Mutations in a minibinder against a rhomboid protease

The starting design was a 92-residue, largely helical minibinder modelled against a rhomboid family intramembrane serine protease, with its long third helix lying across the target's helices.

Target sequence: MLSIICIVLCTWHVGFYPGCPWQNHILYSFFHANGFHLSVNLLVLWQIKNYMKPVTSLAVASVASLLPMYVSQPTMGLSGFLFASFGLMWGKTGRWKEALKKAMPFILFTMILSNVNGLLHLYCFVLGYIVAYCINNIKNR

Starting binder sequence: LLKSAARRAKVVKAAKENPDMSLEAFVRKVLAENGVTDEDEIEEAIETIEDDYEEEIEKLMTSHFLGQVALSKYVKAQVAAGNPELGNYQFA

Structure prediction before any mutation:
Amino acid sequence: MLSIICIVLCTWHVGFYPGCPWQNHILYSFFHANGFHLSVNLLVLWQIKNYMKPVTSLAVASVASLLPMYVSQPTMGLSGFLFASFGLMWGKTGRWKEALKKAMPFILFTMILSNVNGLLHLYCFVLGYIVAYCINNIKNR
Amino acid sequence: LLKSAARRAKVVKAAKENPDMSLEAFVRKVLAENGVTDEDEIEEAIETIEDDYEEEIEKLMTSHFLGQVALSKYVKAQVAAGNPELGNYQFA
């Protein structure tokens, strides 16, 4: 995690967009626009560092970036990884109606914020939730 | 067993540290280790722990959402001030 933080502090603007190099779909999670953007994400990352599955969350965020987007502007930042982690955590209870009531409004409101890729957040949360649901059902059978 | 808020917090923390086990399975394991066998009591305990677990995650999501609102406002202010570079990106 610390090496990821060091990379993103370089403020290189590597993001995913239609037609981008394939590696951008993985690397975008590690780059941020400035220290404010990085700080928003790192504060949450630090609070969940002991509870997350980082390889799984990164895979979910990378797959989510391949799904259809409304915008052609490059997307960068760790928030997709974070919403994948939130989805994985919410999927641990399996109470999907509670997830709709309590978690989904926050995700949907990010879709109306200027310059925030709320659609990516939605994709990441839903995919993360599905992955956790599948894992729990396999192990509980 | 789970009438104490401190015990509930400990169970929730331990559940978060077990990312591969469902919350219900974890609570059943803890209750069995403490001799709790009454199914009605077990089901009530599971729901209580599920509520507490989800509340903790909801607080994290709220905190992050407020940060994203602030980021969005900052970008709008920078563009309005004649610094349009950040407006060329979508943020995650």

The binder's first helix and the following loop sat against target Tyr51, Lys53 and Lys92. Helix 3 ran from target Arg95 across a hydrophobic surface including Trp90, Phe86 and Phe106, and the C-terminal tail formed backbone hydrogen bonds around target Met76 and Asn115. All structures and effects on binding described here were computed, not measured.

The first step, Lys16Leu, replaced a helix 1 lysine resting on target Tyr51. Predicted affinity improved greatly, and the mutation was carried forward. Leucine kept that contact, while binder Leu60 gained contacts with target Ile48 and Tyr51. An uncharged, aliphatic side chain probably suits this aromatic neighbor better.

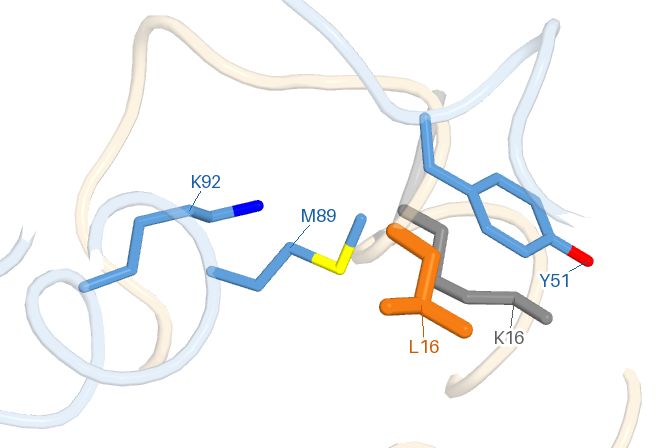
Lys16Leu near target Tyr51, Met89 and Lys92, with the old side chain gray, the new one orange and target residues blue. These views use one predicted model apiece and draw its polar contacts as dashes; only those that persist from model to model count as bonds in the text.

Leu16Arg/Leu60Arg/Val69Glu changed residues that touched, respectively, target Tyr51, the patch around Ile48 and Phe86, and Leu113. Relative to the best design so far, the predicted interaction was far weaker. The new side chains kept most partners, although Arg60 lost target Tyr51. Placing charges on hydrophobic surfaces was probably costly, but no single mutation can be blamed.

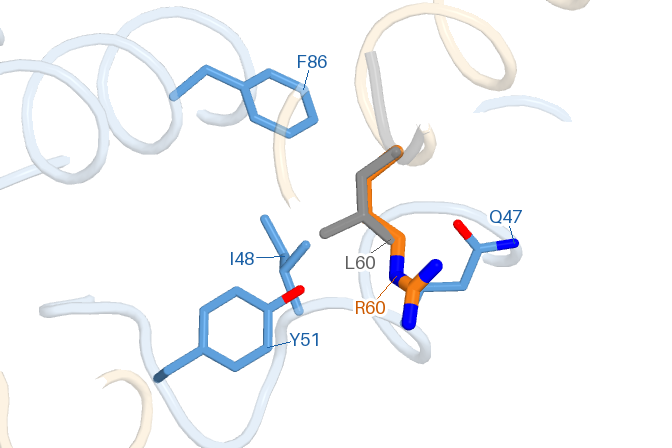
Leu60Arg with target Gln47, Ile48, Tyr51 and Phe86.

In Glu17Asp/Leu86Lys/Phe91Tyr, the original glutamate lay against target Asn50 and Tyr51, the leucine grazed the target, and the phenylalanine contacted target Ala33, His37, Met76 and Asn115. The variant brought no predicted gain or loss and was set aside. Asp17 made little contact, Lys86 stayed peripheral, and Tyr91 kept its partners except target Met76.

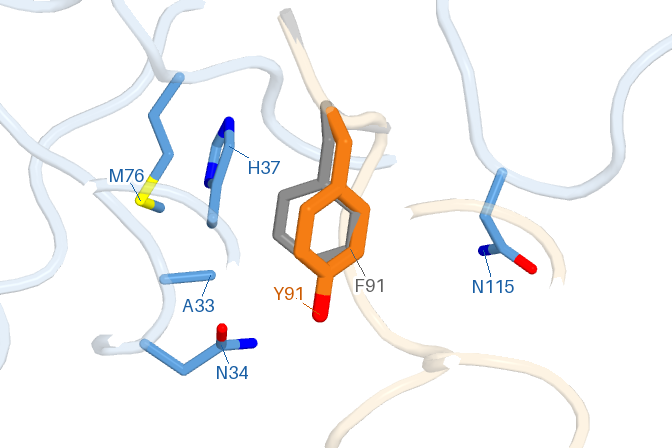
Phe91Tyr with target Ala33, His37, Met76 and Asn115.

Pro19Ile/Glu54Arg/Met61Ala altered a proline beside target Lys53, a glutamate paired with target Arg95 and Lys102, and a methionine among target Phe83, Phe86, Phe106 and Phe125. Together they reduced predicted binding. Ile19 added contacts, but Arg54 faced target Arg95 with the salt bridges gone, and Ala61 reached only target Phe86. Both charge repulsion and lost packing may have contributed.

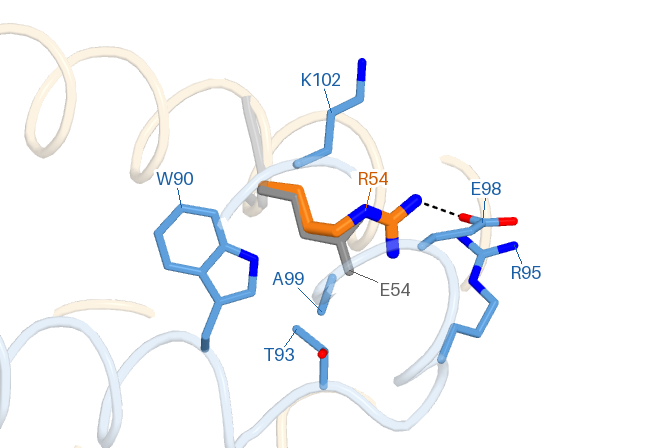
Glu54Arg with target Trp90, Arg95, Glu98 and Lys102.

Gln90Met replaced a tail residue hydrogen-bonded to target Gln73. Modelled recognition of the target about equalled that of the best design so far. Methionine lost that bond but kept the backbone bonds to target Pro74 and Met76, which may matter more.

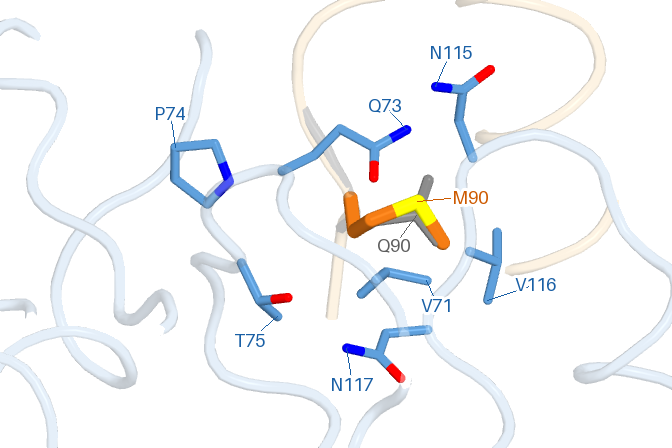
Gln90Met with target Gln73, Pro74, Thr75 and Asn117.

Glu43Lys reversed a charge in helix 3 at a position with no consistent target contact. The change left predicted affinity essentially unaltered. Lysine also found no stable partner, as expected outside the interface.

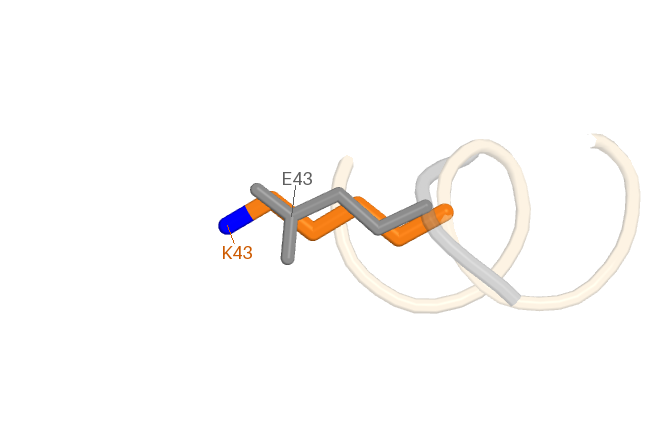
Glu43Lys, with no target residue near enough to be shown.

Asn18Gln/Glu54Asp/Phe65Ile involved a backbone bond to target Lys92, the salt bridges to Arg95 and Lys102, and packing against target Phe106, Phe109 and Thr110. Predicted affinity stayed at about the same level. The backbone bond and salt bridges survived, and Asp54 hydrogen-bonded to target Trp90, while Ile65 lost target Thr110. Charge may matter more than length at binder position 54.

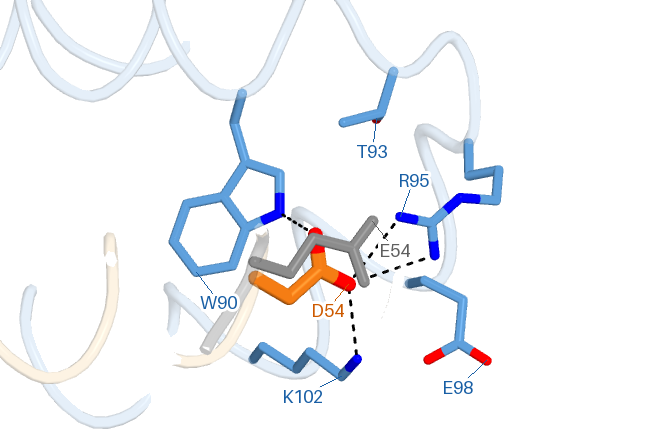
Glu54Asp with target Trp90, Arg95 and Lys102.

Leu86Asn/Gln90Ser/Ala92Leu changed the peripheral leucine, the glutamine bonded to target Gln73, and the terminal alanine beside target Gly77 and Ser79. The computed interaction was weaker than in the best design so far. Asn86 bonded to target Asn34, while Ser90 lost the Gln73 bond. Leu92 reached target Tyr28 and Leu120 but lost a backbone bond to Leu78, so a displaced terminus is one possible cause.

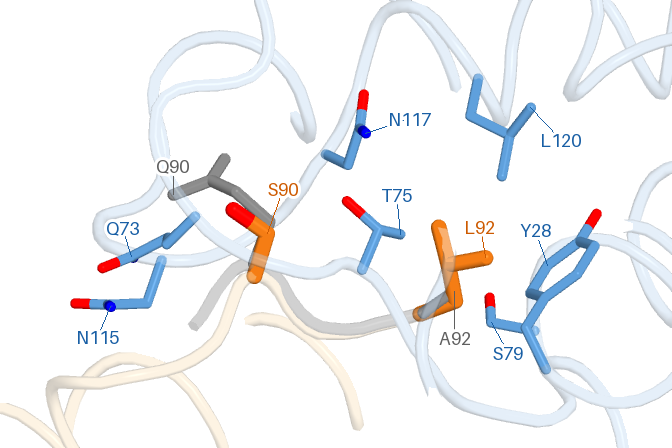
Ala92Leu and Gln90Ser with target Tyr28, Gln73, Ser79 and Leu120.

In Ser22Thr/Val75Gln/Asn88Ser, the old residues touched target Asn136, Asn115 and, faintly, Gln73 and Pro74. The variant was predicted to bind about as well as before. Gln75 added hydrogen bonds to target Ser114 and Asn115, while Thr22 lost a backbone bond to target Asn136, so gains and losses may have cancelled.

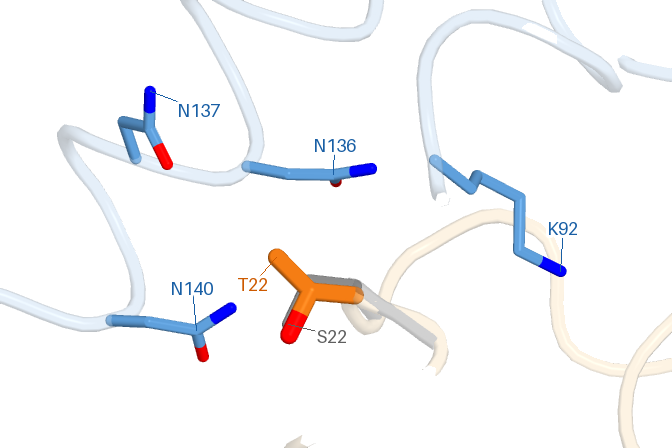
Ser22Thr with target Lys92, Asn136 and Asn140.

Ala92Ile changed only the terminal residue, whose backbone bonded to target His37, Asn41, Met76 and Leu78. It reduced predicted binding. Like leucine, isoleucine touched more of the target, including Tyr28 and Leu120, yet gave up the Leu78 bond. This suggests that a small side chain lets the terminal backbone seat more fully.

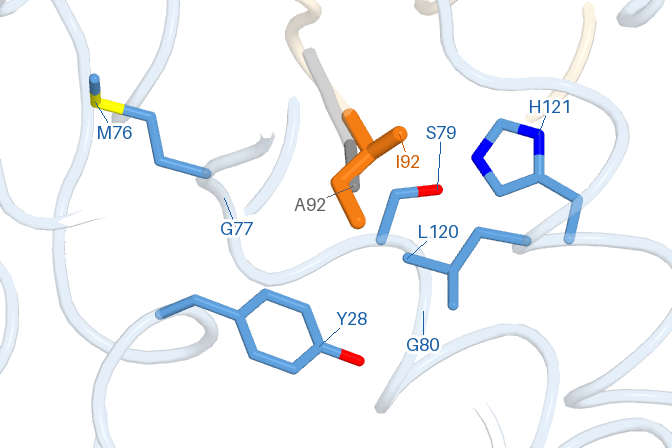
Ala92Ile with target Tyr28, Gly77, Ser79 and Leu120.

Glu50Asp shortened a helix 3 residue paired with target Arg95. Predicted recognition roughly matched that of the best design so far, still the Lys16Leu variant. Aspartate preserved the salt bridge, which apparently tolerates either length.

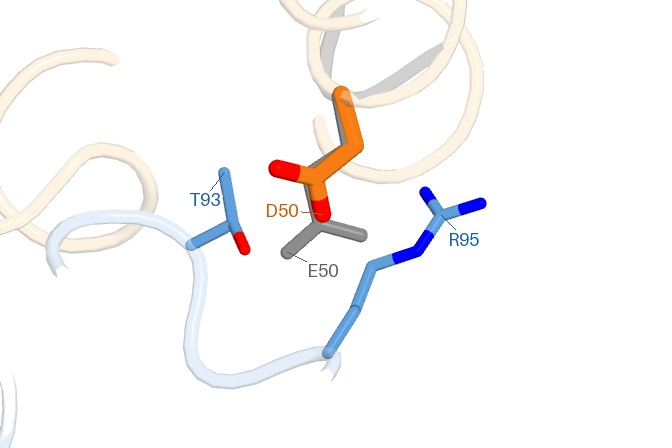
Glu50Asp with target Thr93 and Arg95.

Phe91Tyr was next made alone, at the tail position against target Ala33, His37, Met76 and Asn115. It increased predicted affinity and was carried forward. Tyrosine kept the backbone bonds to target Asn115 and Asn117 but gained no partner. Elsewhere, binder Tyr89 bonded to target His13 and binder Ala70 met target Phe36, while other contacts lapsed, leaving the cause unclear. The accompanying Glu17Asp and Leu86Lys may have masked the benefit earlier.

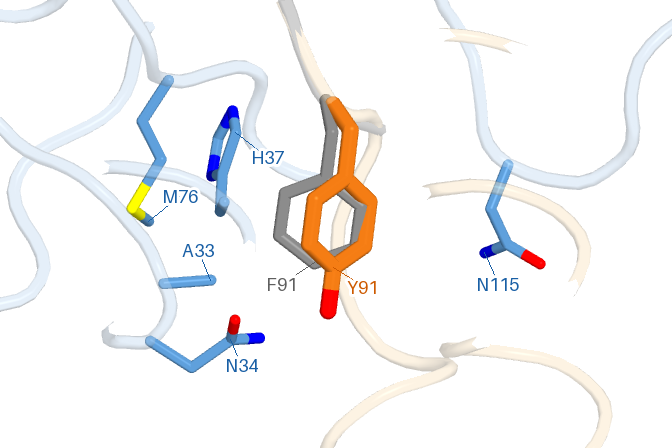
Phe91Tyr with target Ala33, Asn34, His37 and Asn115.

Leu16Pro replaced the helix 1 leucine lying on target Tyr51. Predicted affinity fell sharply. Proline touched target Asn50 and Tyr51, but neighboring binder Glu17 lost its hold on Tyr51. Proline lacks a backbone amide hydrogen and may have distorted this part of the helix.

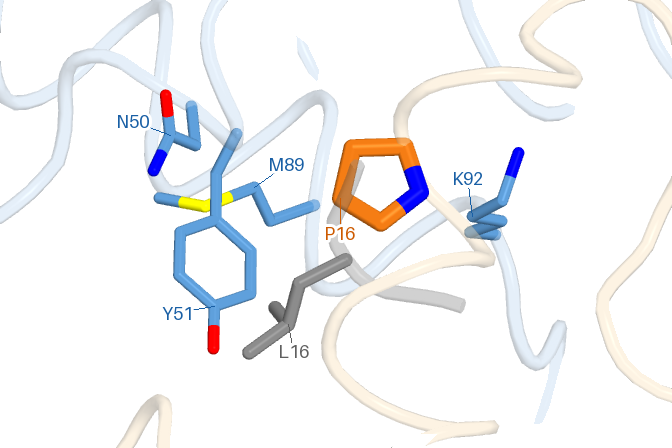
Leu16Pro with target Asn50, Tyr51, Met89 and Lys92.

Met61Leu altered the residue nestled among target Phe83, Phe86, Ala103, Ile107 and Phe125. The modelled interaction was neither clearly stronger nor weaker than in the best design so far. Leucine reached only target Phe86 and Phe106, suggesting that a sizeable hydrophobic residue can suffice without filling the whole pocket.

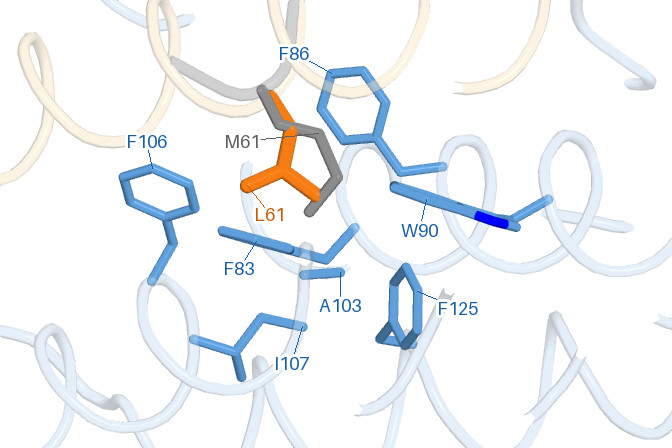
Met61Leu with target Phe83, Phe86, Phe106 and Phe125.

Leu16Trp enlarged the side chain facing target Tyr51. The variant was predicted to bind worse and was dropped. Tryptophan extended to target Lys53, Leu88, Met89 and Lys92, but binder Pro19 and Asp20 lost their contacts with Lys53, including a salt bridge. The bulky ring probably shifted the adjoining binder loop.

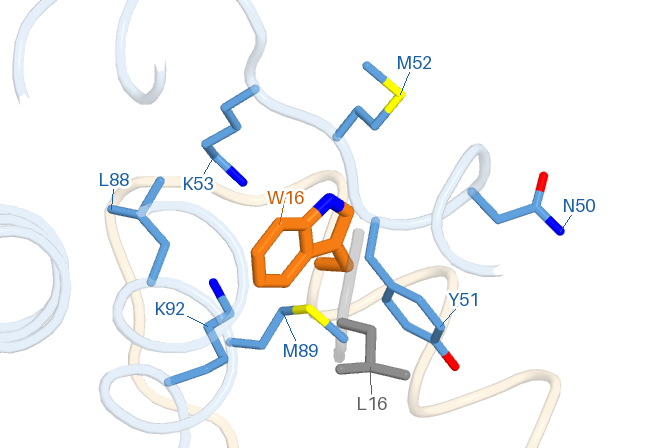
Leu16Trp with target Tyr51, Lys53, Met89 and Lys92, the old binder superimposed on the new pose.

Tyr53Gln replaced a helix 3 ring that lay against target Met89 and Thr93 and hydrogen-bonded to the Met89 backbone. The mutation reduced predicted binding. Glutamine only brushed target Thr93, and binder Leu23 lost its backbone bond to target Lys92. Tyrosine's reach and packing likely help anchor this region.

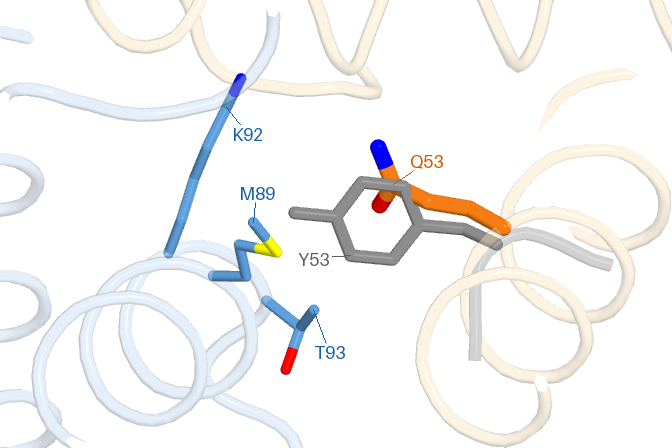
Tyr53Gln with target Met89, Lys92 and Thr93.

Leu23Val/Ile57Leu/His64Leu changed a leucine beside target Lys92 and Thr93, an isoleucine on target Met89 and Trp90, and a histidine bonded to target Ser79 amid Val44, Leu82, Phe83 and Phe86. Predicted recognition improved over the best design so far, and all three mutations were kept. Val23 added packing against target Lys92, Leu57 held the same partners, and Leu64 kept its hydrophobic neighbors without the hydrogen bond. Leucine plausibly suits that nonpolar pocket better than histidine, although none of the mutations was tested alone.

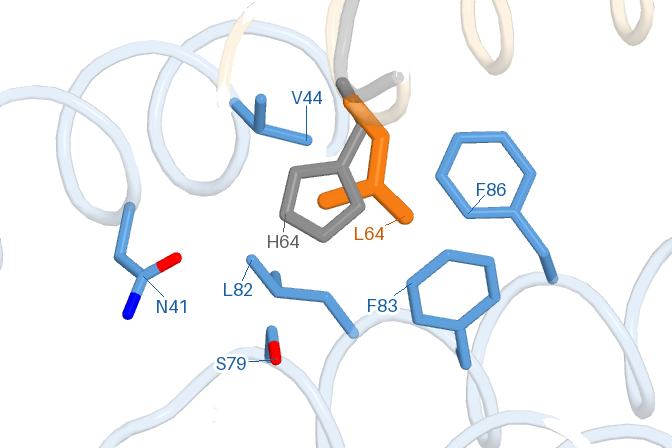
His64Leu with target Val44, Ser79, Leu82, Phe83 and Phe86.

Ser22Glu/Leu57Arg/Tyr74Gln replaced residues resting, respectively, on target Asn136, on Met89 and Trp90, and on Phe36. The change greatly decreased predicted affinity. Each new side chain formed a hydrogen bond, yet binder Val23 lost its contacts with target Lys92 and Thr93. Arginine on a hydrophobic patch may have unsettled this region, as could the glutamate next to Val23.

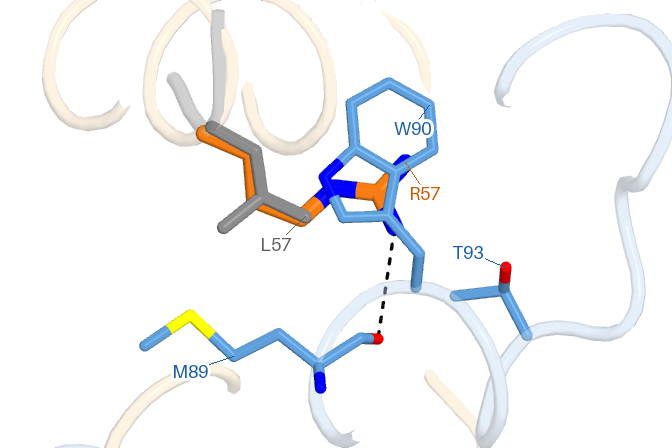
Leu57Arg with target Met89, Trp90 and Thr93.

In Leu60Met/Thr62Phe/Gln90Asn, the leucine had touched target Ile48, Tyr51 and Phe86, the threonine target Phe106, and the glutamine the target loop around Gln73. Predicted affinity was about unchanged, and the variant was not kept. Met60 traded target Ile48 for Gln47, Phe62 stayed on target Phe106, and Asn90 preserved the backbone pairing, so the replacements probably filled similar roles.

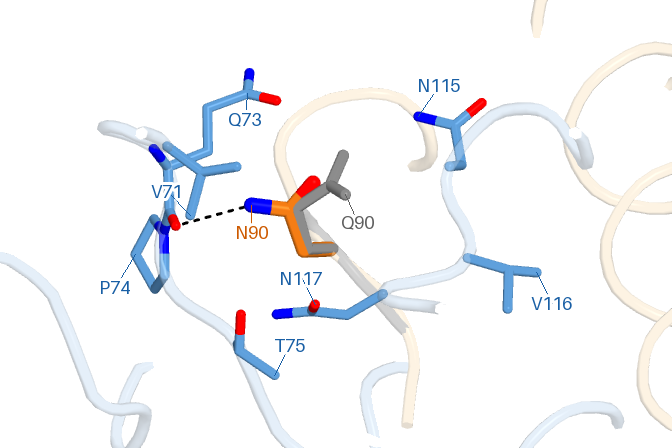
Gln90Asn with target Gln73, Pro74 and Thr75.

The best design overall carried Lys16Leu/Leu23Val/Ile57Leu/His64Leu/Phe91Tyr. It was predicted to bind far better than the starting design, with a confidently modelled interface.

Final binder sequence: LLKSAARRAKVVKAALENPDMSVEAFVRKVLAENGVTDEDEIEEAIETIEDDYEEELEKLMTSLFLGQVALSKYVKAQVAAGNPELGNYQYA

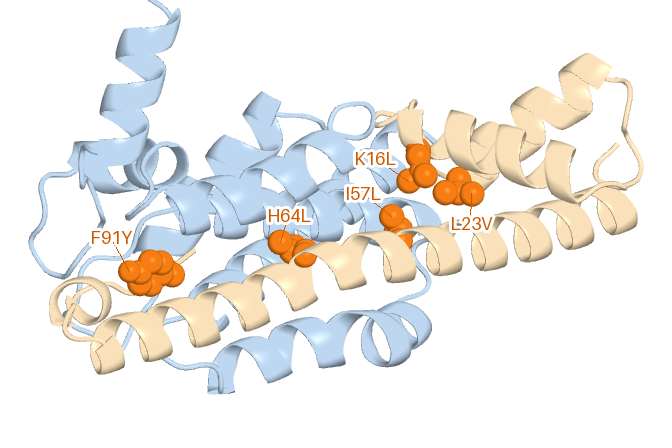
The final complex, with the target pale blue, the binder pale orange and side chains that differ from the start as orange spheres.

Against this target, the predictions favor a medium-sized, helix-compatible hydrophobic residue at binder position 16, where leucine on target Tyr51 outperformed lysine, proline and tryptophan. Along helix 3 they favor Tyr53 against target Met89, nonpolar side chains at positions 57, 60, 61 and 64 on the surface around target Phe86 and Trp90, and acids of either length at positions 50 and 54 facing target Arg95. Several of these preferences rest on combined mutations. The tail appears to hold mainly through its backbone, with latitude at position 90, tyrosine preferred at 91 and a small residue at 92. The predictions disfavor charges on the hydrophobic face, a positive residue opposite target Arg95, proline at position 16, and extra bulk at positions 16 and 92, even when that bulk adds contacts.